Substitutions in a nanobody against a hemerythrin-like protein

The target is a hemerythrin-like domain-containing protein from the Bacteroidota/Chlorobiota group, and the binder is a 114-residue nanobody. All structures and binding outcomes here come from computation, not measurement. Residues are numbered sequentially along each chain, not by an antibody scheme.

Target sequence: MNNKIKMEEKKVLIRWNSTYELGIKEVDEQHMKLVDIINDFYNAFATAQAHEKIGGIIGELVNYTVFHFTAEEEIFSNSNYPDTDEHKKTHKQFVDELKRYHQEVKDGNMTTTYDLMTFLRDWLLKHIMGTDRTYLPYVNA

Starting nanobody: QVQLVESGGGLVQVGGSLRLSCVVSGSISSNSIMGWYRQAPGKRREMVADIFNGRYKAYAGSVKGRFTISRDNAKKTSYLQMNNVKPEDTGVYYCRLMSFDEYWGQGTQVTVSS

Computed backbone of the complex, before any changes:
């Protein structure tokens, strides 16, 4: 621990807060990891890392997001959650948009990375704190 | 390009065990998702297990505690260890690789008999 006072403070876009927890251990852990990858992306952008590295982090984000949404959908699709199809559609729309941003960065278009950061923060927090909570009564009961 | 080949399917008695393997030809990233899905006759293909980077694993509720997914990046292989199998585990098991694009194997039949 004696080296911690010399460490450069990592820049973060989303600071995890226990109020984001849904109460489903697997989902909460996956949301925390998703936030970590988003923060890695932000930090790489904020410290002017090479676009190949930034593109790699966005690629990890795409894949982890697909992993997470598949796991979450497995949880609520096997319940009486009435908005299952609409919720899945929202997930698909986010993944499609994220893949579009990923392709632009792979093609060398870095002008959209600020838009991507805004999109990620706004969408994720709205989704975690709003949309995801709507299935809780149907899976915890 | 990228091809996935499943193996290890077959007939297994209720309560028995079976290990499925999926070998990927071509390049894979540690950040890819490898997974197993299954389809019983007349049913939709359903998720069984997914693994991301060797650490993050997810399971369908119906197999949690009985099935284990793992991957060996050096061998470009994912494994599904199926323990304490039940009749409802019968179906065609498909390997899935998700990276930028989605890839599927041809499937391997698992039949659970009493």
């Amino acid at each position: 621990m004696n080296n911690k006072i010399k460490m450069e403070e990592k820049k973060v876009l989303i600071r995890w807060n226990s109020t984001y927890e849904l109460g489903i251990k697997e989902v909460d852990e996956q949301h925390m990891k998703l936030v970590d990858i988003i923060n890695d992306f932000y930090n790489a952008f904020a410290t002017a890392q090479a676009h190949e590295k930034i593109g790699g982090i966005i690629g990890e984000l795409v894949n982890y997001t697909v992993f997470h949404f598949t796991a979450e959908e497995e949880i609520f699709s096997n319940s009486n959650y009435p908005d299952t199809d609409e919720h899945k559609k929202t997930h698909k729309q986010f993944v499609d948009e994220l893949k579009r941003y990923h392709q632009e960065v792979k093609d060398g278009n870095m002008t959209t990375t600020y838009d991507l950061m805004t999109f990620l923060r706004d969408w994720l927090l709205k989704h975690i704190m709003g949309t995801d909570r709507t299935y809780l009564p149907y899976v915890n009961a | 390009q990228v091809q996935l080949v499943e193996s290890g399917g077959g007939l297994v008695q209720v309560g028995g065990s079976l290990r499925l393997s999926c070998v990927v030809s071509g390049s894979i990233s540690s950040n890819s998702i490898m997974g197993w899905y299954r389809q019983a006759p007349g049913k939709r293909r359903e998720m069984v297990a997914d693994i991301f980077n060797g650490r993050y694993k997810a399971y369908a509720g119906s197999v949690k505690g009985r099935f284990t997914i793992s991957r060996d990046n050096a061998k470009k292989t994912s494994y599904l260890q199926m323990n304490n199998v039940k009749p409802e585990d019968t179906g065609v098991y498909y390997c899935r690789l998700m990276s930028f694009d989605e890839y599927w194997g041809q499937g391997t039949q698992v039949t659970v008999s009493s």

The starting design sits on a helical face of the target. From CDR2, D50, F52, Y56 and A58 surround target F67, with the two aromatics also touching target Y64 and Y56 reaching target K33. From CDR1, I33 lies against target N63, V66 and F67, while N31 meets target E60 and hydrogen bonds through its backbone to target N63. In the framework, M47 touches target T70, A60 touches target E74, and K64 forms a salt bridge with target E26.

Each trial is compared with the parent sequence, meaning the best design up to that point.

Trial 1. For Y56Q/Y59G, the predicted verdict is a severely impaired binder. In the parent, the CDR2 ring of Y56 rests against target K33, Y64 and F67, while Y59 only grazes target E74. The variant cannot be placed reliably on the target. Glutamine probably cannot replace that broad aromatic surface, though glycine at 59 could also loosen the loop.

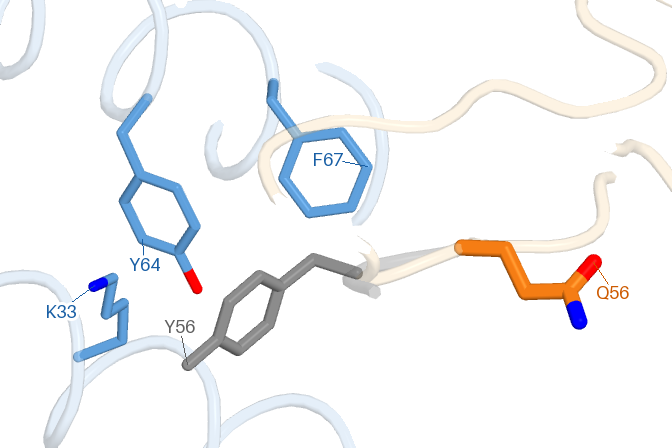
Y56Q laid onto the parent's pose near target K33, Y64 and F67, with the old side chain gray, the new one orange and target residues blue. Throughout, dashed lines are the polar contacts of just the one model drawn; the text counts only contacts that most of the models share.

Trial 2. The S99D/F100G variant shows improved binding in the prediction. These CDR3 positions previously did little: S99 brushed target N63, and F100 brushed target H102 and K106. Now D99 and the backbone of G100 both hydrogen bond to target N63. Aspartate is a good acceptor for an asparagine amide, and glycine may help the loop settle beside it. Both substitutions enter the parent sequence.

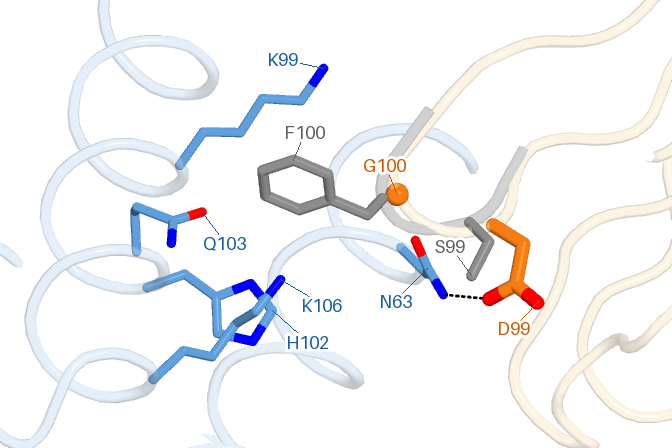
S99D and F100G with target N63, K99, H102, Q103 and K106.

Trial 3. With D99S/E102Q in place, the binder is predicted to bind worse. Returning to serine removes the hydrogen bond from position 99 to target N63, and the G100 backbone bond goes too. Binder position 102, also in CDR3, has no lasting contact either way. Losing aspartate is therefore the likelier cause, and glycine alone seems insufficient to hold the loop there.

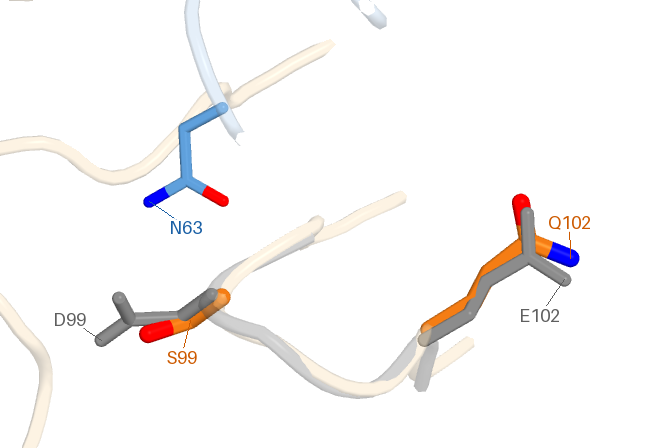
D99S and E102Q with target N63.

Trial 4. S32L/F52I/A58W is expected to weaken binding greatly. No dependable binding arrangement emerges. In the parent, CDR1 residue S32 only skims target N63, but F52 lies against target N63, Y64 and F67, and A58 fits beside target F67 and A71. Isoleucine gives up a flat ring and tryptophan adds considerable bulk, so either could disrupt the CDR2 fit.

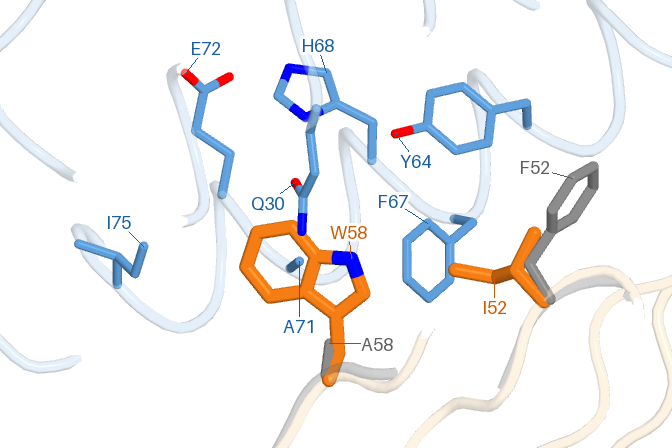
F52I and A58W laid onto the parent's pose, with target residues including Y64, F67 and A71.

Trial 5. N31K/M98F tightens the binder's predicted grip. In CDR1, K31 keeps the backbone bond to target N63 and adds a salt bridge to target E60. In CDR3, M98 touched target V66, whereas F98 spreads across target V62, N63 and V66. Charge pairing and fuller coverage of the valines are both reasonable explanations. The pair is carried forward.

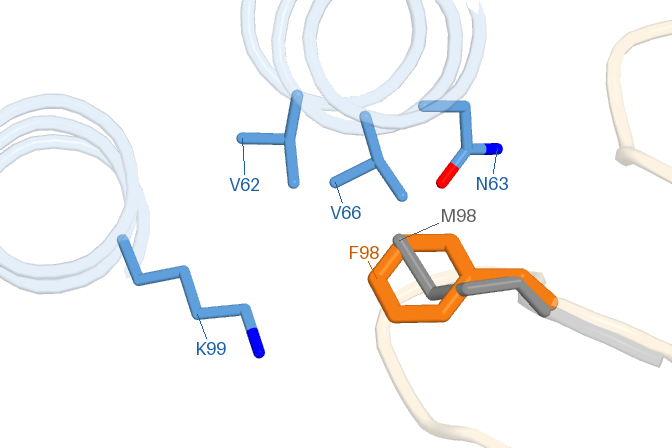
M98F with target V62, N63, V66 and K99.

Trial 6. For K31N/Y56F, the computed verdict is a roughly equivalent binder. N31 loses the salt bridge but still touches target E60 and bonds to target N63. F56 meets target K33, Y64 and F67 just as tyrosine did. Unless the effects cancel, neither the salt bridge nor the hydroxyl matters much, which points toward F98 as the source of the previous gain. The parent stays.

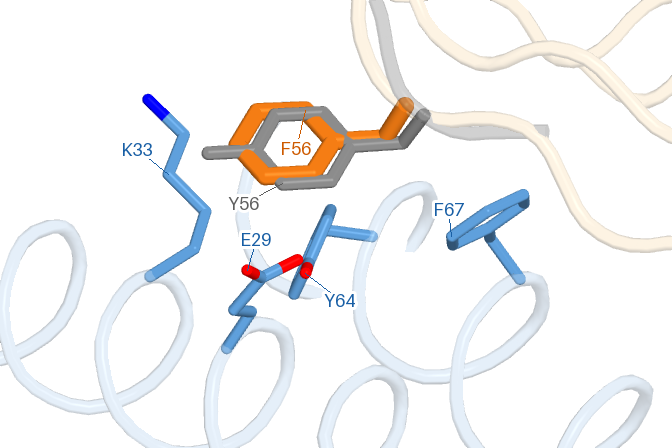
Y56F with target E29, K33, Y64 and F67.

Trial 7. The I33L/N53D/Y56F variant shows better modelled binding. L33 keeps target V66 and F67 but leaves target N63, and F56 retains the tyrosine's partners. CDR2 position 53, previously out of steady contact, now lightly touches target K33 as an oppositely charged aspartate. Binder R55 also approaches that lysine, an unfavorable pairing of like charges. These contacts do not clearly explain the gain, and all three substitutions join the parent sequence.

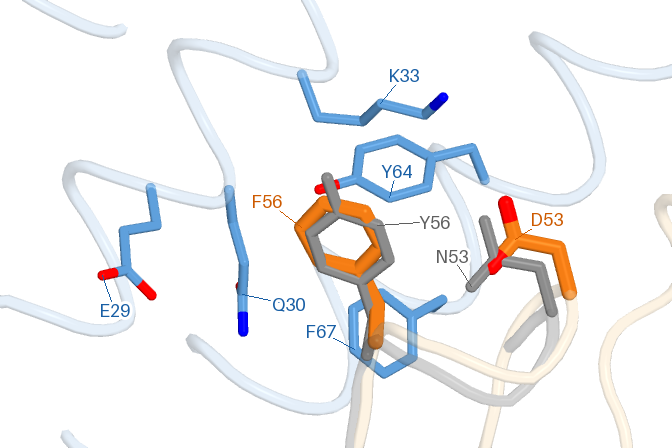
Y56F and N53D with target E29, Q30, K33, Y64 and F67.

Trial 8. With S32L/F56Y, the binder is predicted to bind about the same. L32 skims target N63 as serine did, and Y56 keeps the ring's contacts. Elsewhere, the G100 backbone gains a hydrogen bond to target K99, R55 leaves target K33, and A58 loses target A71. The parent is kept, and S32L now looks an unlikely cause of the loss in trial 4.

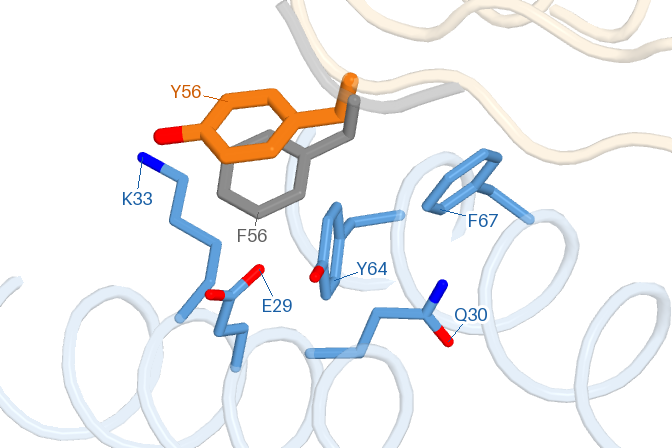
F56Y with target E29, Q30, K33, Y64 and F67.

Trial 9. L33R/F56L is expected to weaken binding sharply. The variant finds no trustworthy placement. Arginine brings a charge to where L33 met the hydrophobic target residues V66 and F67, and leucine removes the ring beside target K33, Y64 and F67. Either could be responsible.

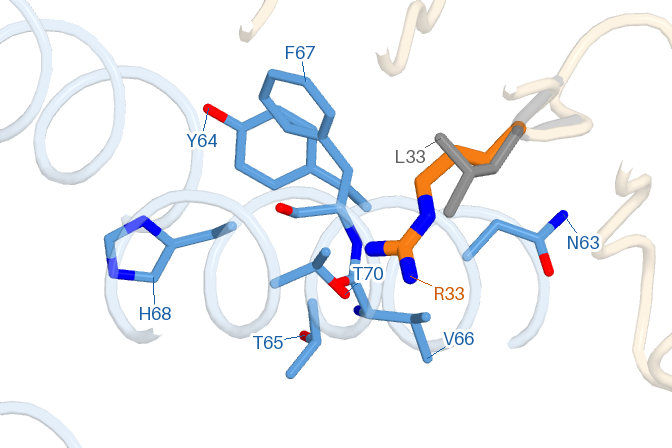
L33R laid onto the parent's pose, with target residues including N63, V66, F67 and T70.

Trial 10. F52N/A58Y loosens the predicted grip drastically. How this variant would sit is unresolved. A small polar amide replaces the ring against target N63, Y64 and F67, and a large ring replaces the methyl beside target F67 and A71. As in trial 4, lost packing and crowding cannot be told apart.

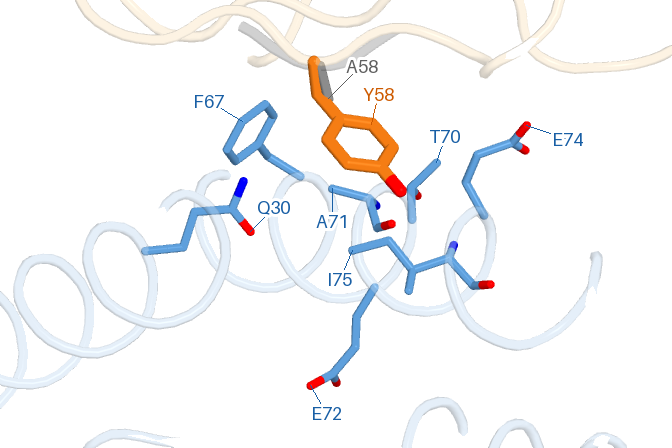
A58Y laid onto the parent's pose, with target residues including F67, T70, A71 and E74.

Trial 11. For F52S/F56V, the predicted verdict is a much poorer binder. Both CDR2 rings that lay against target Y64 and F67 are gone, and no convincing complex results. Serine and valine are probably too short to cover this aromatic patch.

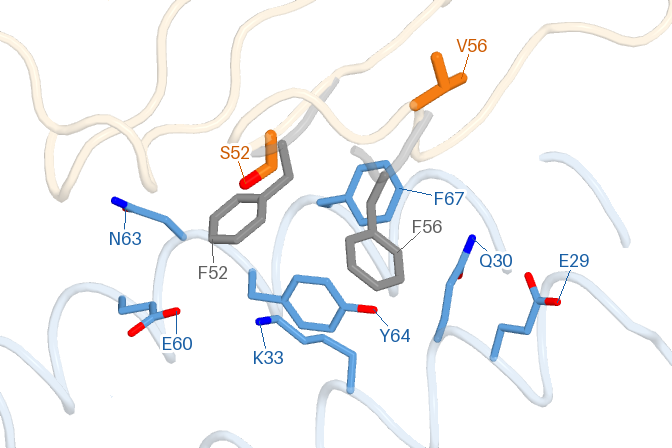
F52S and F56V laid onto the parent's pose, with target residues including K33, N63, Y64 and F67.

Trial 12. The S32L/F56W variant shows essentially unchanged binding in the model. W56 keeps target K33, Y64 and F67 and extends to target E29 and Q30, while L32 remains peripheral. Again G100 bonds to target K99 and R55 leaves target K33. Position 56 apparently has room for a larger ring, but the extra reach brings no evident benefit, so the parent stands.

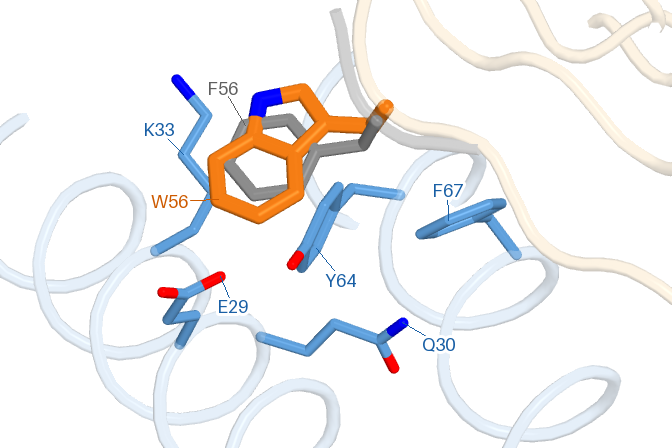
F56W with target E29, Q30, K33, Y64 and F67.

Trial 13. With D50S/D53S, the binder is expected to bind much as before. S50 touches target F67 as aspartate did, and S53 loses the faint contact with target K33. M47 picks up target E74, G100 bonds to target K99, and R55 moves off target K33. Neither CDR2 charge seems essential, and the parent is unchanged.

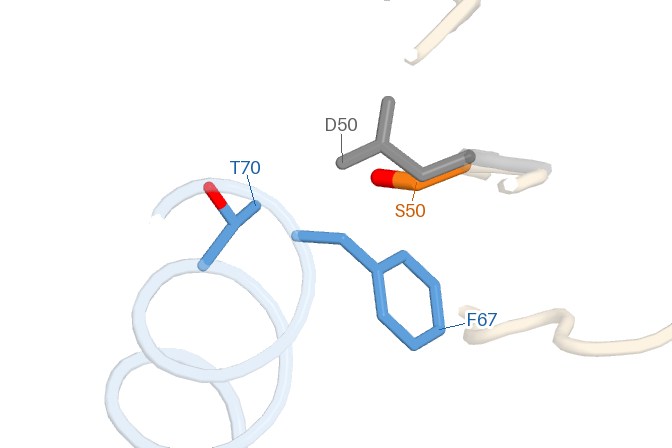
D50S with target F67 and T70.

Trial 14. F52S/K57L is expected to weaken binding severely. The variant has no reliable docked position. CDR2 residue K57 only grazed target F67, whereas F52 lay firmly against target N63, Y64 and F67. Losing that ring is the likelier cause, especially as F56 is still present and does not compensate.

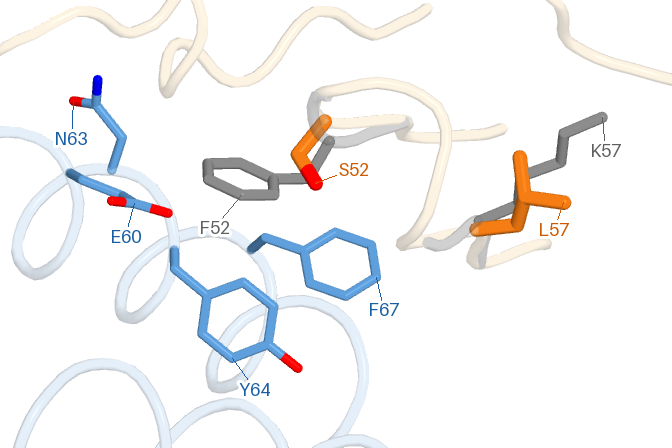
F52S and K57L laid onto the parent's pose, with target E60, N63, Y64 and F67.

Trial 15. D99W/G100L leaves the predicted grip about as it was. W99 loses the hydrogen bond to target N63, but L100 keeps its backbone bond and adds packing against target G59, V62 and H102. Binder D101 gains a salt bridge to target K99, and R55 leaves target K33. The new contacts may offset the lost bond, so aspartate and glycine are not the only workable pair. The parent is retained.

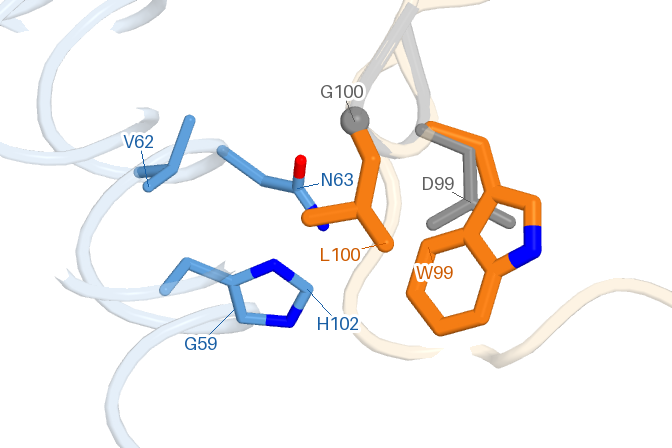
D99W and G100L with target G59, V62, N63 and H102.

The best design overall comes from trial 7 and carries N31K/I33L/N53D/Y56F/M98F/S99D/F100G. It is predicted to bind far better than the start, with a confidently modelled interface. In that model K31 touches target E60 without the salt bridge seen earlier.

Final nanobody: QVQLVESGGGLVQVGGSLRLSCVVSGSISSKSLMGWYRQAPGKRREMVADIFDGRFKAYAGSVKGRFTISRDNAKKTSYLQMNNVKPEDTGVYYCRLFDGDEYWGQGTQVTVSS

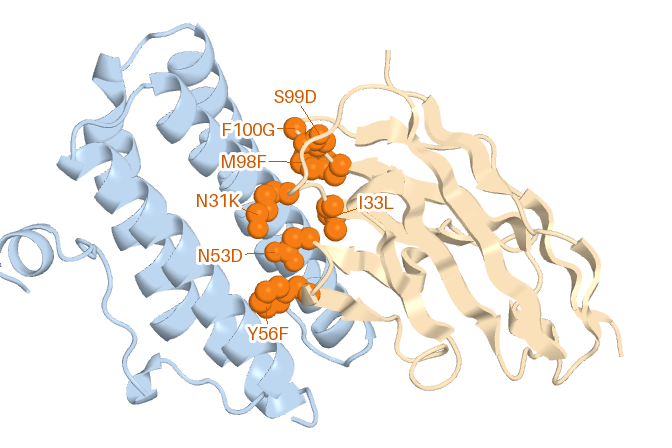
The final complex, with the target pale blue, the binder pale orange and side chains that differ from the start as orange spheres.

The predictions favor aromatic cover for target Y64 and F67, supplied by phenylalanine at binder position 52 and phenylalanine, tyrosine or tryptophan at 56. Every variant lacking either ring is predicted to be far worse, although each also carries another substitution. Around target V62 and V66, the predictions favor hydrophobic packing, here from binder F98 and L33.

At target N63, they favor hydrogen bonds from the binder backbone at 31 and 100, supported by D99 or by compensating contacts as in D99W/G100L. Binder charges at 31, 50 and 53 look optional. The predictions argue against nonaromatic residues at 52 and 56, and against serine at 99 beside G100. They also suggest caution with arginine at 33 and bulk at 58, though both appear only alongside the loss of a ring.